# Designing a minibinder against a Clostridium DUF4318 protein

How does a small protein grip a surface where exposed backbone, oily side chains and charges lie side by side? Polar groups give up water when they are covered, so they need new partners, while nonpolar groups need a matching shape. That is the problem posed by this site on a DUF4318 domain-containing protein from Clostridium. Every structure and outcome described here is computed, and none is measured.

Target sequence, possibly one domain of the protein: MIGKFLKKMVKLNIDIPYDGNLKYPTNKITKAAIVKYCVEEKLEYEFLDDNEDGNIMVTIEQKEYEVLRPFTGRGGYAIICRPV

Starting binder, 94 residues: GLRLSLEVYLDYDEDDPNENRYANIGPYDDPNDPNYGELYIDYYKRNEDGSPPQSMEELTWEELLELVKDSPELQEIIREAREFIEEKIKELQQ

Predicted structure:
């Protein structure tokens, strides 16, 4: 089932819980939210150097993610780990 | 468990793939939200410099299917994504 959605035109993102509503999360807040989630879910993680765009990069379970902080139509900023 | 959403690229073409337009489809996950138990669809366009967009437009299913009306492949993938996420919603509603 999951393999069907890993085609080239589909990415499976991890939504990191963030309760900040209308506040853009700083890098410090973003990293803390990712750590909290990974600790609670017992996931291995390692932060990397920021990429060329200044975005946080992190490995979660040995898979590399770019961290995005979009404003959503659901009423606030989100913290999204997008697979690289 | 992982909190997941699906990102579907709307301008994908095997001969000329691009990530300029995409939809992010996932469940409303706050039990206090009147939309809890339903799916959101966030539509994004990348900025002209290729950076991720800062804002998005929320779509209905009808609006999303209109965007891809000329691609039977994308229509099928969107239907499969909907089914996958709807199954996840049933797991969240006790």
């Amino acid at each position: 089932m999951i393999g069907k959605f890993l085609k080239k035109m589909v990415k499976l993102n991890i939504d990191i819980p963030y309760d900040g509503n209308l506040k853009y999360p700083t890098n410090k807040i973003t990293k803390a939210a990712i750590v909290k989630y990974c600790v609670e879910e017992k996931l291995e993680y390692e932060f990397l150097d920021d990429n060329e765009d200044g975005n946080i990069m992190v490995t979660i379970e040995q898979k590399e993610y770019e961290v995005l902080r979009p404003f959503t139509g659901r009423g606030g900023y989100a913290i999204i780990c997008r697979p690289v | 468990g992982l909190r997941l959403s699906l990102e579907v690229y709307l301008d994908y073409d095997e001969d000329d793939p691009n990530e300029n337009r995409y939809a992010n489809i996932g469940p409303y996950d706050d039990p206090n939200d009147p939309n809890y138990g339903e799916l959101y669809i966030d539509y994004y366009k990348r900025n002209e410099d290729g950076s991720p967009p800062q804002s998005m437009e929320e779509l209905t299913w009808e609006e999303l299917l209109e965007l891809v009306k000329d691609s039977p492949e994308l229509q099928e993938i969107i239907r499969e994504a909907r089914e996958f996420i709807e199954e996840k919603i049933k797991e969240l509603q006790q």

The binder's first strand pairs with the target's backbone from Met9 to Asp15. Its other strands meet the target's Phe71–Arg74 loop, and its second helix lies against the target's N-terminal segment. Each mutant is made from the best design so far and compared with it.

## The first strand and its surroundings

Binder Arg3 pairs its backbone with the target's Asp15 and packs against that residue, Pro17 and Tyr37, while binder Glu73 grazes the target's Met9. What does Arg3Asp/Glu73Asp do? The pair is predicted to be neutral and is not kept. Asp3 retains the backbone pairing and Tyr37 packing but sits near the target's like-charged Glu41, and Asp73 has no steady contact. Neither original side chain seems essential.

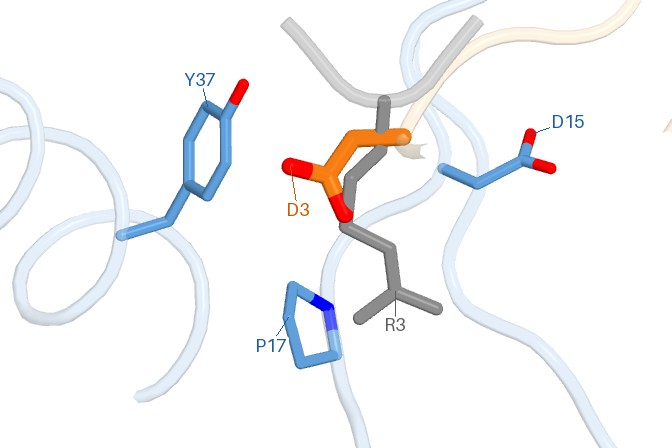
Arg3Asp by the target's Asp15, Pro17 and Tyr37, with the old side chain gray, the new one orange and target residues blue. These views use one predicted model apiece and draw its polar contacts as dashes; a bond that most other predictions lack is treated as absent in the text.

Binder Glu19, in a loop, only brushes the target's Lys11. Does reversing its charge with Glu19Lys matter? The mutant ranks about the same and is set aside. Lys19 makes no lasting contact, so it is probably too peripheral for its charge to count.

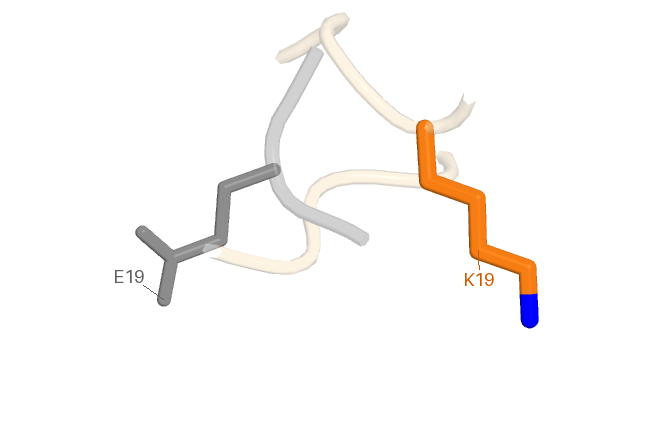
Glu19Lys, with the old binder laid onto the new pose and no target residue close enough to draw.

## The fourth strand and the loop before it

Binder Gln54 pairs its backbone with the target's Phe71, which binder Ser55 hardly reaches. How does Gln54Phe/Ser55Tyr fare? The predicted effect is positive, and this becomes the best design so far. Phe54 has no steady contact, but Tyr55 packs on the target's Phe71, Thr72 and Gly73, and binder Asp42 and Tyr44 gain hydrogen bonds to that loop's backbone. Better coverage of the loop may explain the gain, though neither mutation can be credited alone.

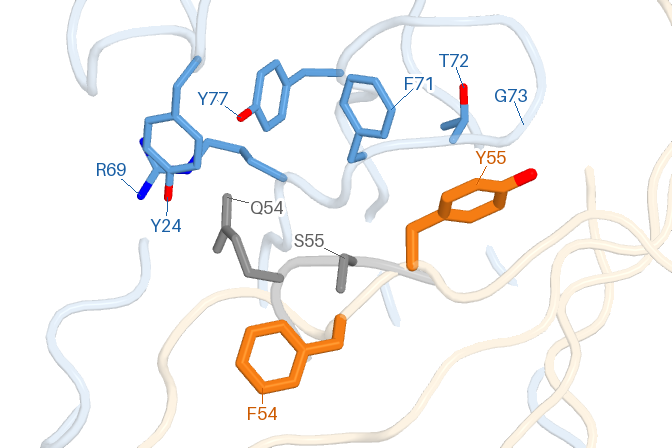
Gln54Phe/Ser55Tyr near the target's Phe71, Thr72 and Gly73.

Binder Pro52 rests on the target's Tyr24. What happens with Pro52Tyr? The mutant ranks worse. Tyr52 reaches the target's Leu68 and Arg82, but binder Tyr44 loses its hold on the target's Pro70 and Phe71. The rigid proline may help position this region.

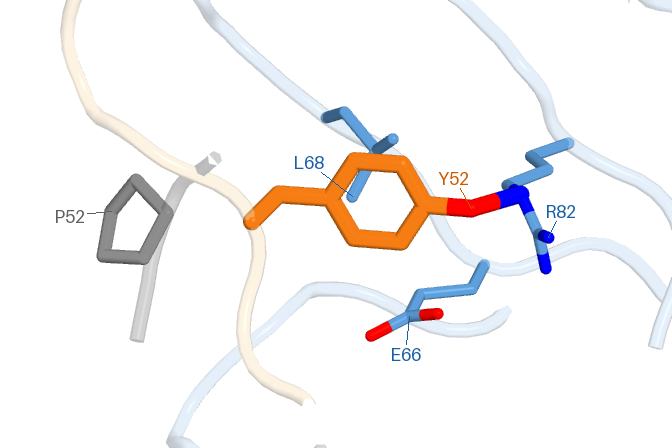
Pro52Tyr by the target's Glu66, Leu68 and Arg82, with the old binder laid onto the new pose.

## The paired strand and the second helix

Binder Ser5 pairs its backbone with the target's Asn13 and hydrogen-bonds to Asp15, which binder Arg3 also contacts. What comes of Arg3Phe/Ser5Trp? The predicted effect is strongly negative, and the complex can no longer be placed with confidence. Bulky rings may obstruct the strand pairing, but this mutant cannot show which is responsible.

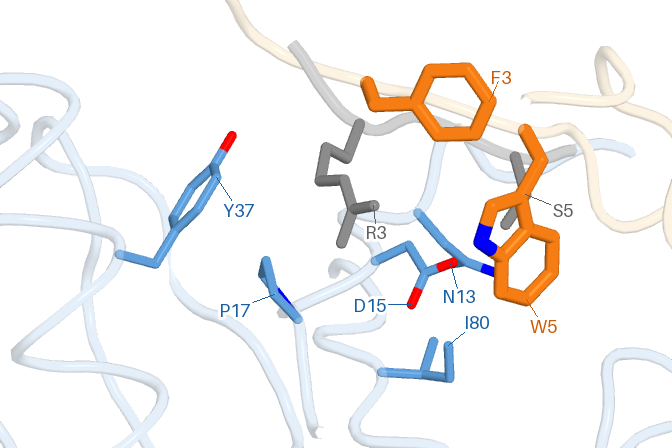
Arg3Phe/Ser5Trp near the target's Asn13, Asp15, Pro17 and Tyr37.

Binder Glu80, on the second helix, lightly touches the target's Ile2. Does Glu80Met make a difference? It is predicted to be neutral and is not retained. Met80 does pack on Ile2, but this extra nonpolar contact apparently adds little.

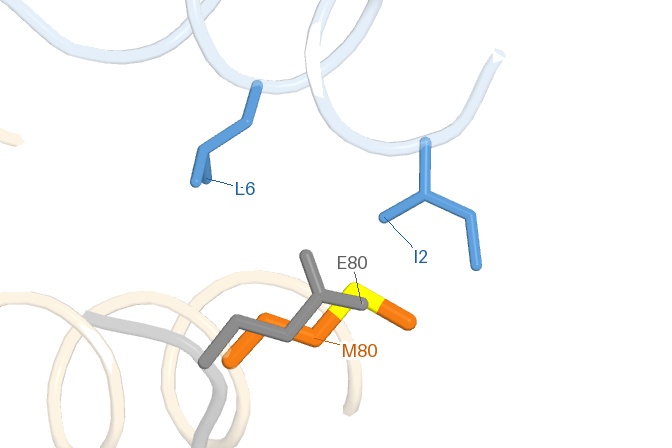
Glu80Met beside the target's Ile2 and Leu6.

## Around the target's Arg74 and Asp15

Binder Tyr28 and Tyr40, on the second and third strands, both pack on the target's Arg74, and Tyr40 also hydrogen-bonds to the target's Asp15. How does Tyr28Asp/Tyr40Glu compare? It is predicted to bind more weakly. Glu40 forms a salt bridge with Arg74, but Asp28 makes no steady contact and binder Asp42 loses its own bridge. Rings, which can lie against arginine's flat charged group, seem to serve better than extra acids.

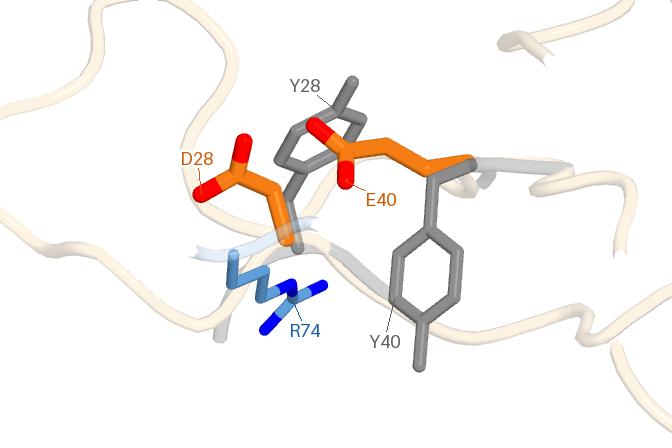
Tyr28Asp/Tyr40Glu by the target's Arg74, with the old binder laid onto the new pose.

Binder Asp42 forms that salt bridge with the target's Arg74 and a hydrogen bond to the Gly73 backbone. What is the effect of Asp42Gln? The mutation is predicted to be deleterious. The uncharged Gln42 only skims Arg74, and binder Tyr28 loses its packing there too. The short acid probably holds the arginine where the rings can reach it.

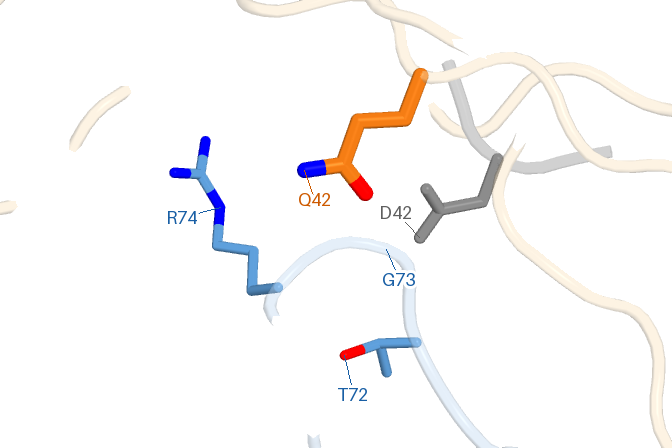
Asp42Gln by the target's Thr72, Gly73 and Arg74.

Binder Ser5 still pairs with the target's Asn13 and hydrogen-bonds to Asp15. What does Ser5Lys do on its own? The mutant ranks far worse, with no reliable binding arrangement predicted. Lysine could in principle complement Asp15, so this result, like that of the tryptophan-containing mutant, suggests that the position has little room for a large side chain.

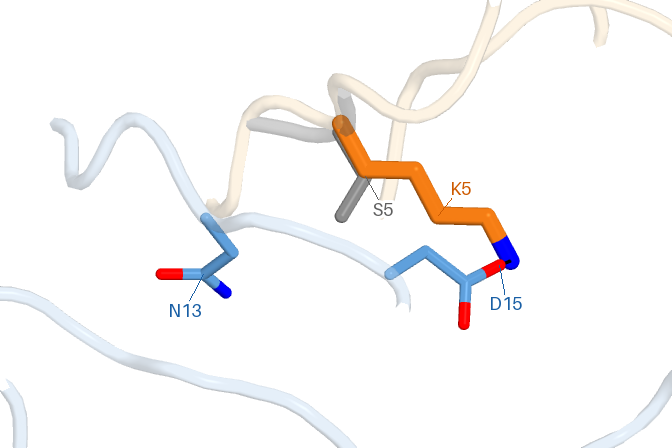
Ser5Lys next to the target's Asn13 and Asp15.

Binder Gly26, on the second strand, has no steady contact with the target. What follows from Gly26Tyr? The predicted effect is negative. The new ring scarcely meets the target's Arg74, while binder Tyr28 and Tyr40 both lose their packing on it. Glycine likely leaves space that this cluster needs.

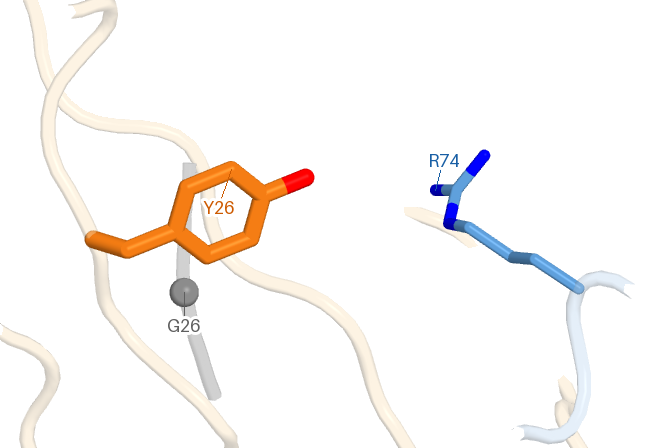
Gly26Tyr near the target's Arg74.

Binder Leu4, on the first strand, packs on the target's Leu12. How does Leu4Gln turn out? It is predicted to bind more tightly and becomes the best design so far. Gln4 still packs on Leu12, so the local contacts do not explain the gain. Elsewhere, binder Glu73 gains a salt bridge to the target's Lys7, while binder Tyr40 and Asp42 lose their hydrogen bonds to Asp15 and Gly73.

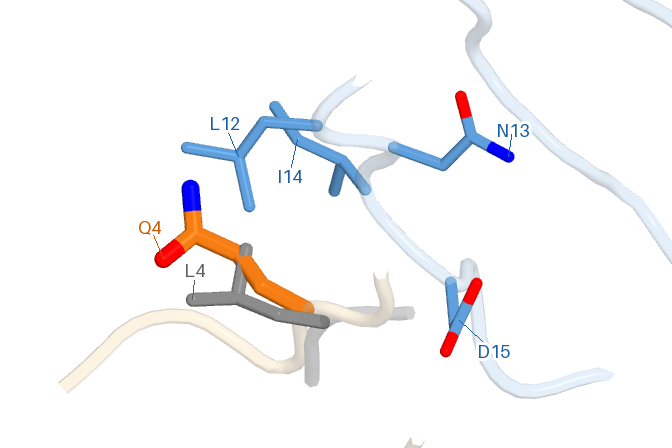
Leu4Gln beside the target's Leu12, Asn13, Ile14 and Asp15.

## The second helix and the face of the sheet

Binder Ala81, on the second helix, just touches the target's Phe5. What does Ala81Glu bring? The mutation is predicted to be strongly deleterious. Glu81 packs on the target's Leu6, and the binder's own Leu6 loses contact with the target's Phe5. Pushing a longer, charged side chain among nonpolar groups is probably costly.

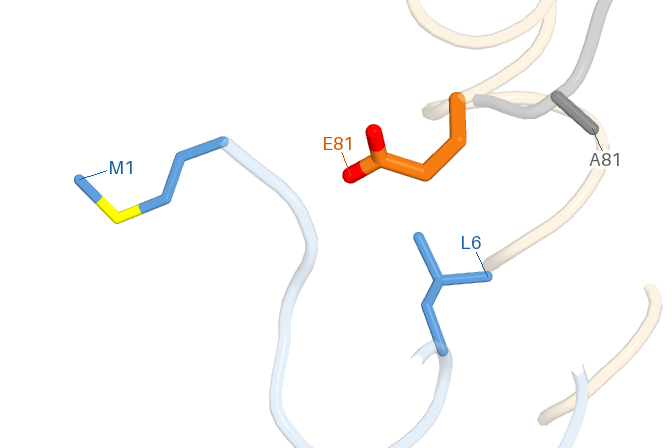
Ala81Glu by the target's Met1 and Leu6, with the old binder laid onto the new pose.

Binder Tyr55 now packs on the target's Gly73. Where does Tyr55Leu lead? The mutant ranks far better and becomes the best design so far. Leu55 packs on the target's Thr72, binder Asp42 regains its hydrogen bond to Gly73, and binder Tyr44 packs on the target's Pro70. A medium-sized nonpolar side chain seems to let the loop settle against the sheet better than the ring does.

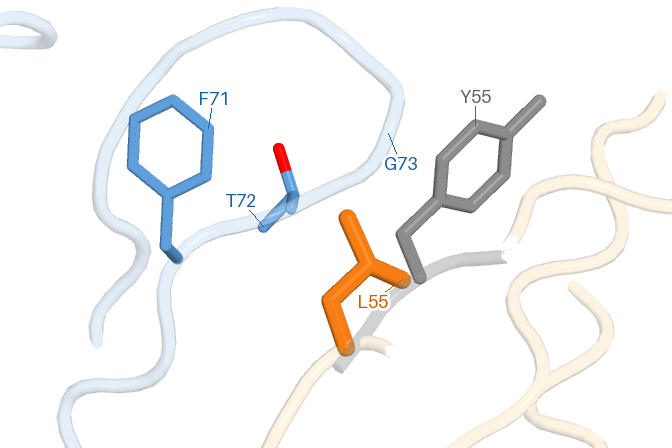
Tyr55Leu against the target's Phe71, Thr72 and Gly73.

Binder Tyr28 continues to pack on the target's Arg74. How much changes with Tyr28Gly? The predicted effect is strongly negative. Gly28 makes no steady contact, and binder Tyr22 and Arg46 lose contacts with the target's Arg82. As with aspartate here, the ring's support for Arg74 is gone, and the flexible glycine may also loosen the sheet.

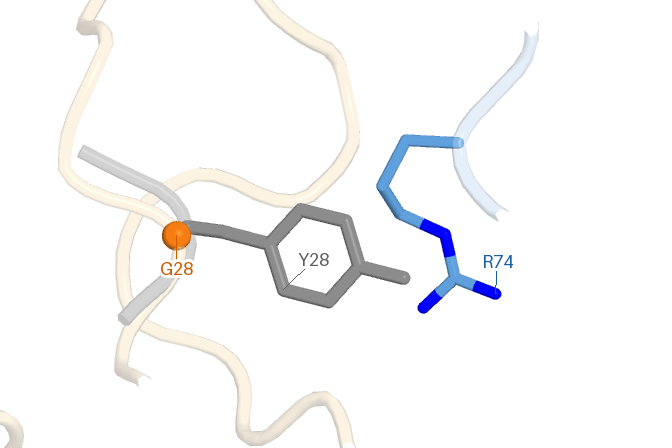
Tyr28Gly near the target's Arg74.

## From the paired strand to the target's Arg82 and Gly73

Binder Glu7 pairs its backbone with the target's Lys11, hydrogen-bonds to Asn13 and forms a salt bridge with Arg82, to which binder Tyr22 also hydrogen-bonds. What results from Glu7Gly/Tyr22Leu? The mutant is predicted to bind more weakly. Gly7 keeps only the backbone pairing, and Leu22 has no steady contact. The lost polar contacts are a plausible cause, though the two mutations cannot be separated here.

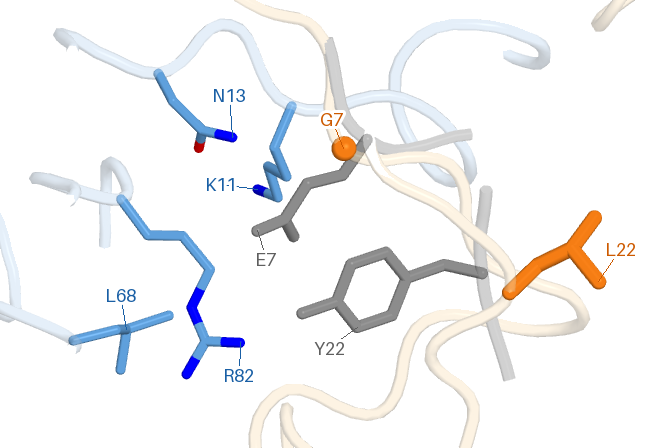
Glu7Gly/Tyr22Leu by the target's Lys11, Asn13, Leu68 and Arg82.

Binder Gln4 packs on the target's Leu12. How does Gln4Gly perform? It ranks far worse. Gly4 makes only glancing contact with the target's Leu12, Asn13 and Asp15. Leucine and glutamine both cover Leu12 and suit a strand better than glycine does, so packing and strand stability may both suffer.

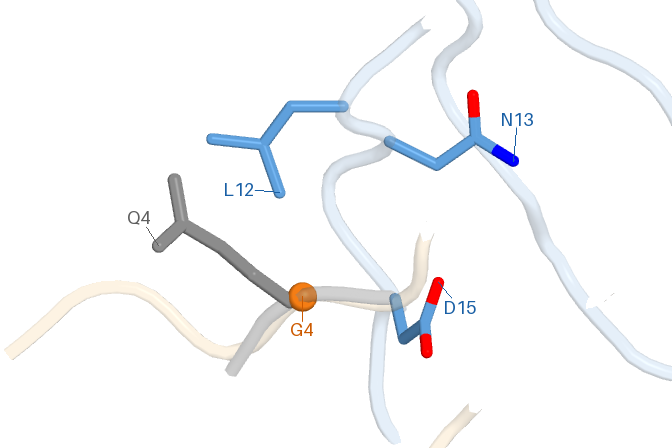
Gln4Gly beside the target's Leu12, Asn13 and Asp15.

Binder Tyr22 hydrogen-bonds to the target's Arg82. What about Tyr22Arg alone? It is predicted to be deleterious. Arg22 puts a positive charge next to Arg82, and binder Glu7 and Arg46 stop packing on that residue. Repulsion probably contributes, although the leucine-containing mutant suggests that losing the tyrosine may matter too.

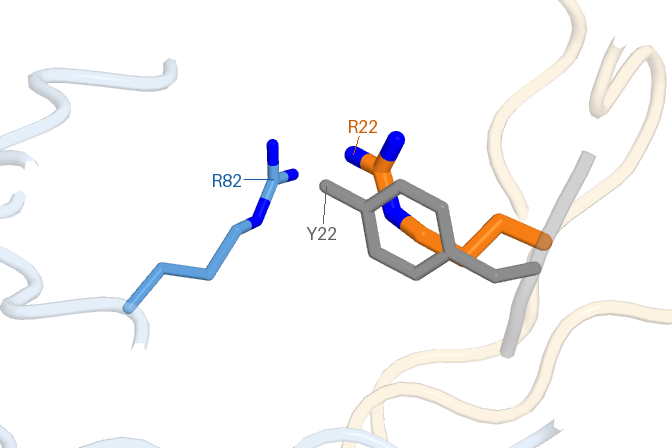
Tyr22Arg facing the target's Arg82.

Binder Glu7 contacts the target's Lys11, Asn13 and Arg82. What does shortening it with Glu7Asp do? The predicted effect is negligible, and glutamate stays. Asp7 keeps the backbone pairing and the Asn13 hydrogen bond but loses the salt bridge. Binder Tyr22 also releases Arg82, while binder Tyr9 gains a hydrogen bond to it. The salt bridge therefore looks dispensable, at least while Asn13 keeps its partner.

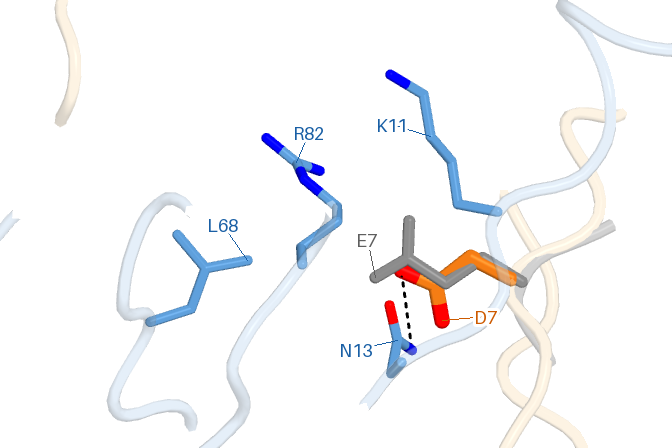
Glu7Asp by the target's Lys11, Asn13, Leu68 and Arg82.

Binder Glu58, on the fourth strand, packs on the target's Gly73. How does Glu58Ile rank? Far worse, even though Ile58 still packs on Gly73. The local contact offers no explanation, but binder Tyr22, Arg46 and Gly50 lose contacts with the target's Arg82 and Asn55, which hints at a wider shift.

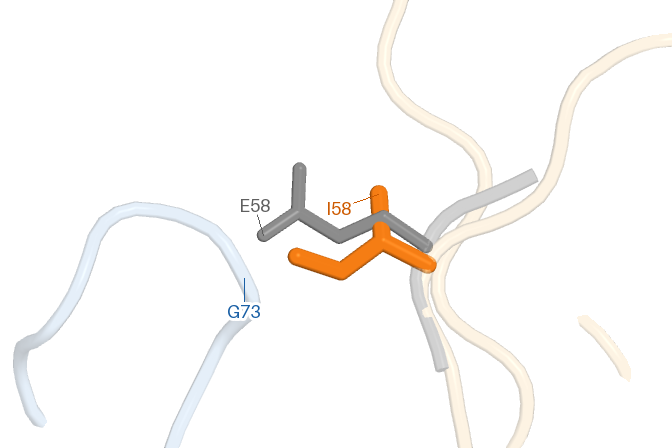
Glu58Ile beside the target's Gly73.

## What this target wants from a binder

The best design overall carries Leu4Gln, Gln54Phe and Ser55Leu. It ranks far better than the start, and its interface is predicted with confidence.

Final sequence: GLRQSLEVYLDYDEDDPNENRYANIGPYDDPNDPNYGELYIDYYKRNEDGSPPFLMEELTWEELLELVKDSPELQEIIREAREFIEEKIKELQQ

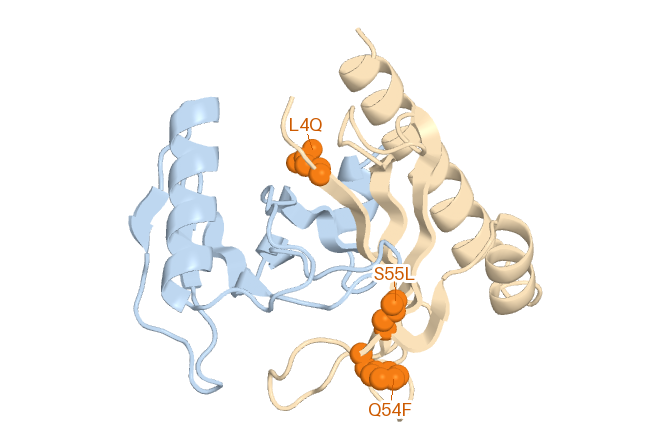
The whole final complex, with the target pale blue, the binder pale orange and the side chains that differ from the start as orange spheres.

The predictions favor a binder strand paired with the target's Met9–Asp15 stretch. On that strand, they favor glutamine at position 4 to cover the target's Leu12, a small serine at 5 beside Asp15, and either acid at 7 to hydrogen-bond with Asn13.

At the target's Pro70–Arg74 loop, they favor binder Tyr28 and Tyr40 against Arg74, Asp42 to supply the opposite charge, and Gly26 to leave room. Leucine at binder position 55 gives the clearest predicted gain, while Phe54 is never tested alone. Binder Pro52 and Glu58 are best retained, as are Tyr22 by the target's Arg82 and a small Ala81 by its N-terminal helix.

The predictions argue against large side chains at binder positions 5 and 26, glycine at 4 or 28, arginine at 22 and glutamate at 81. They also give little reward to a new contact for its own sake, especially one that displaces contacts already in place.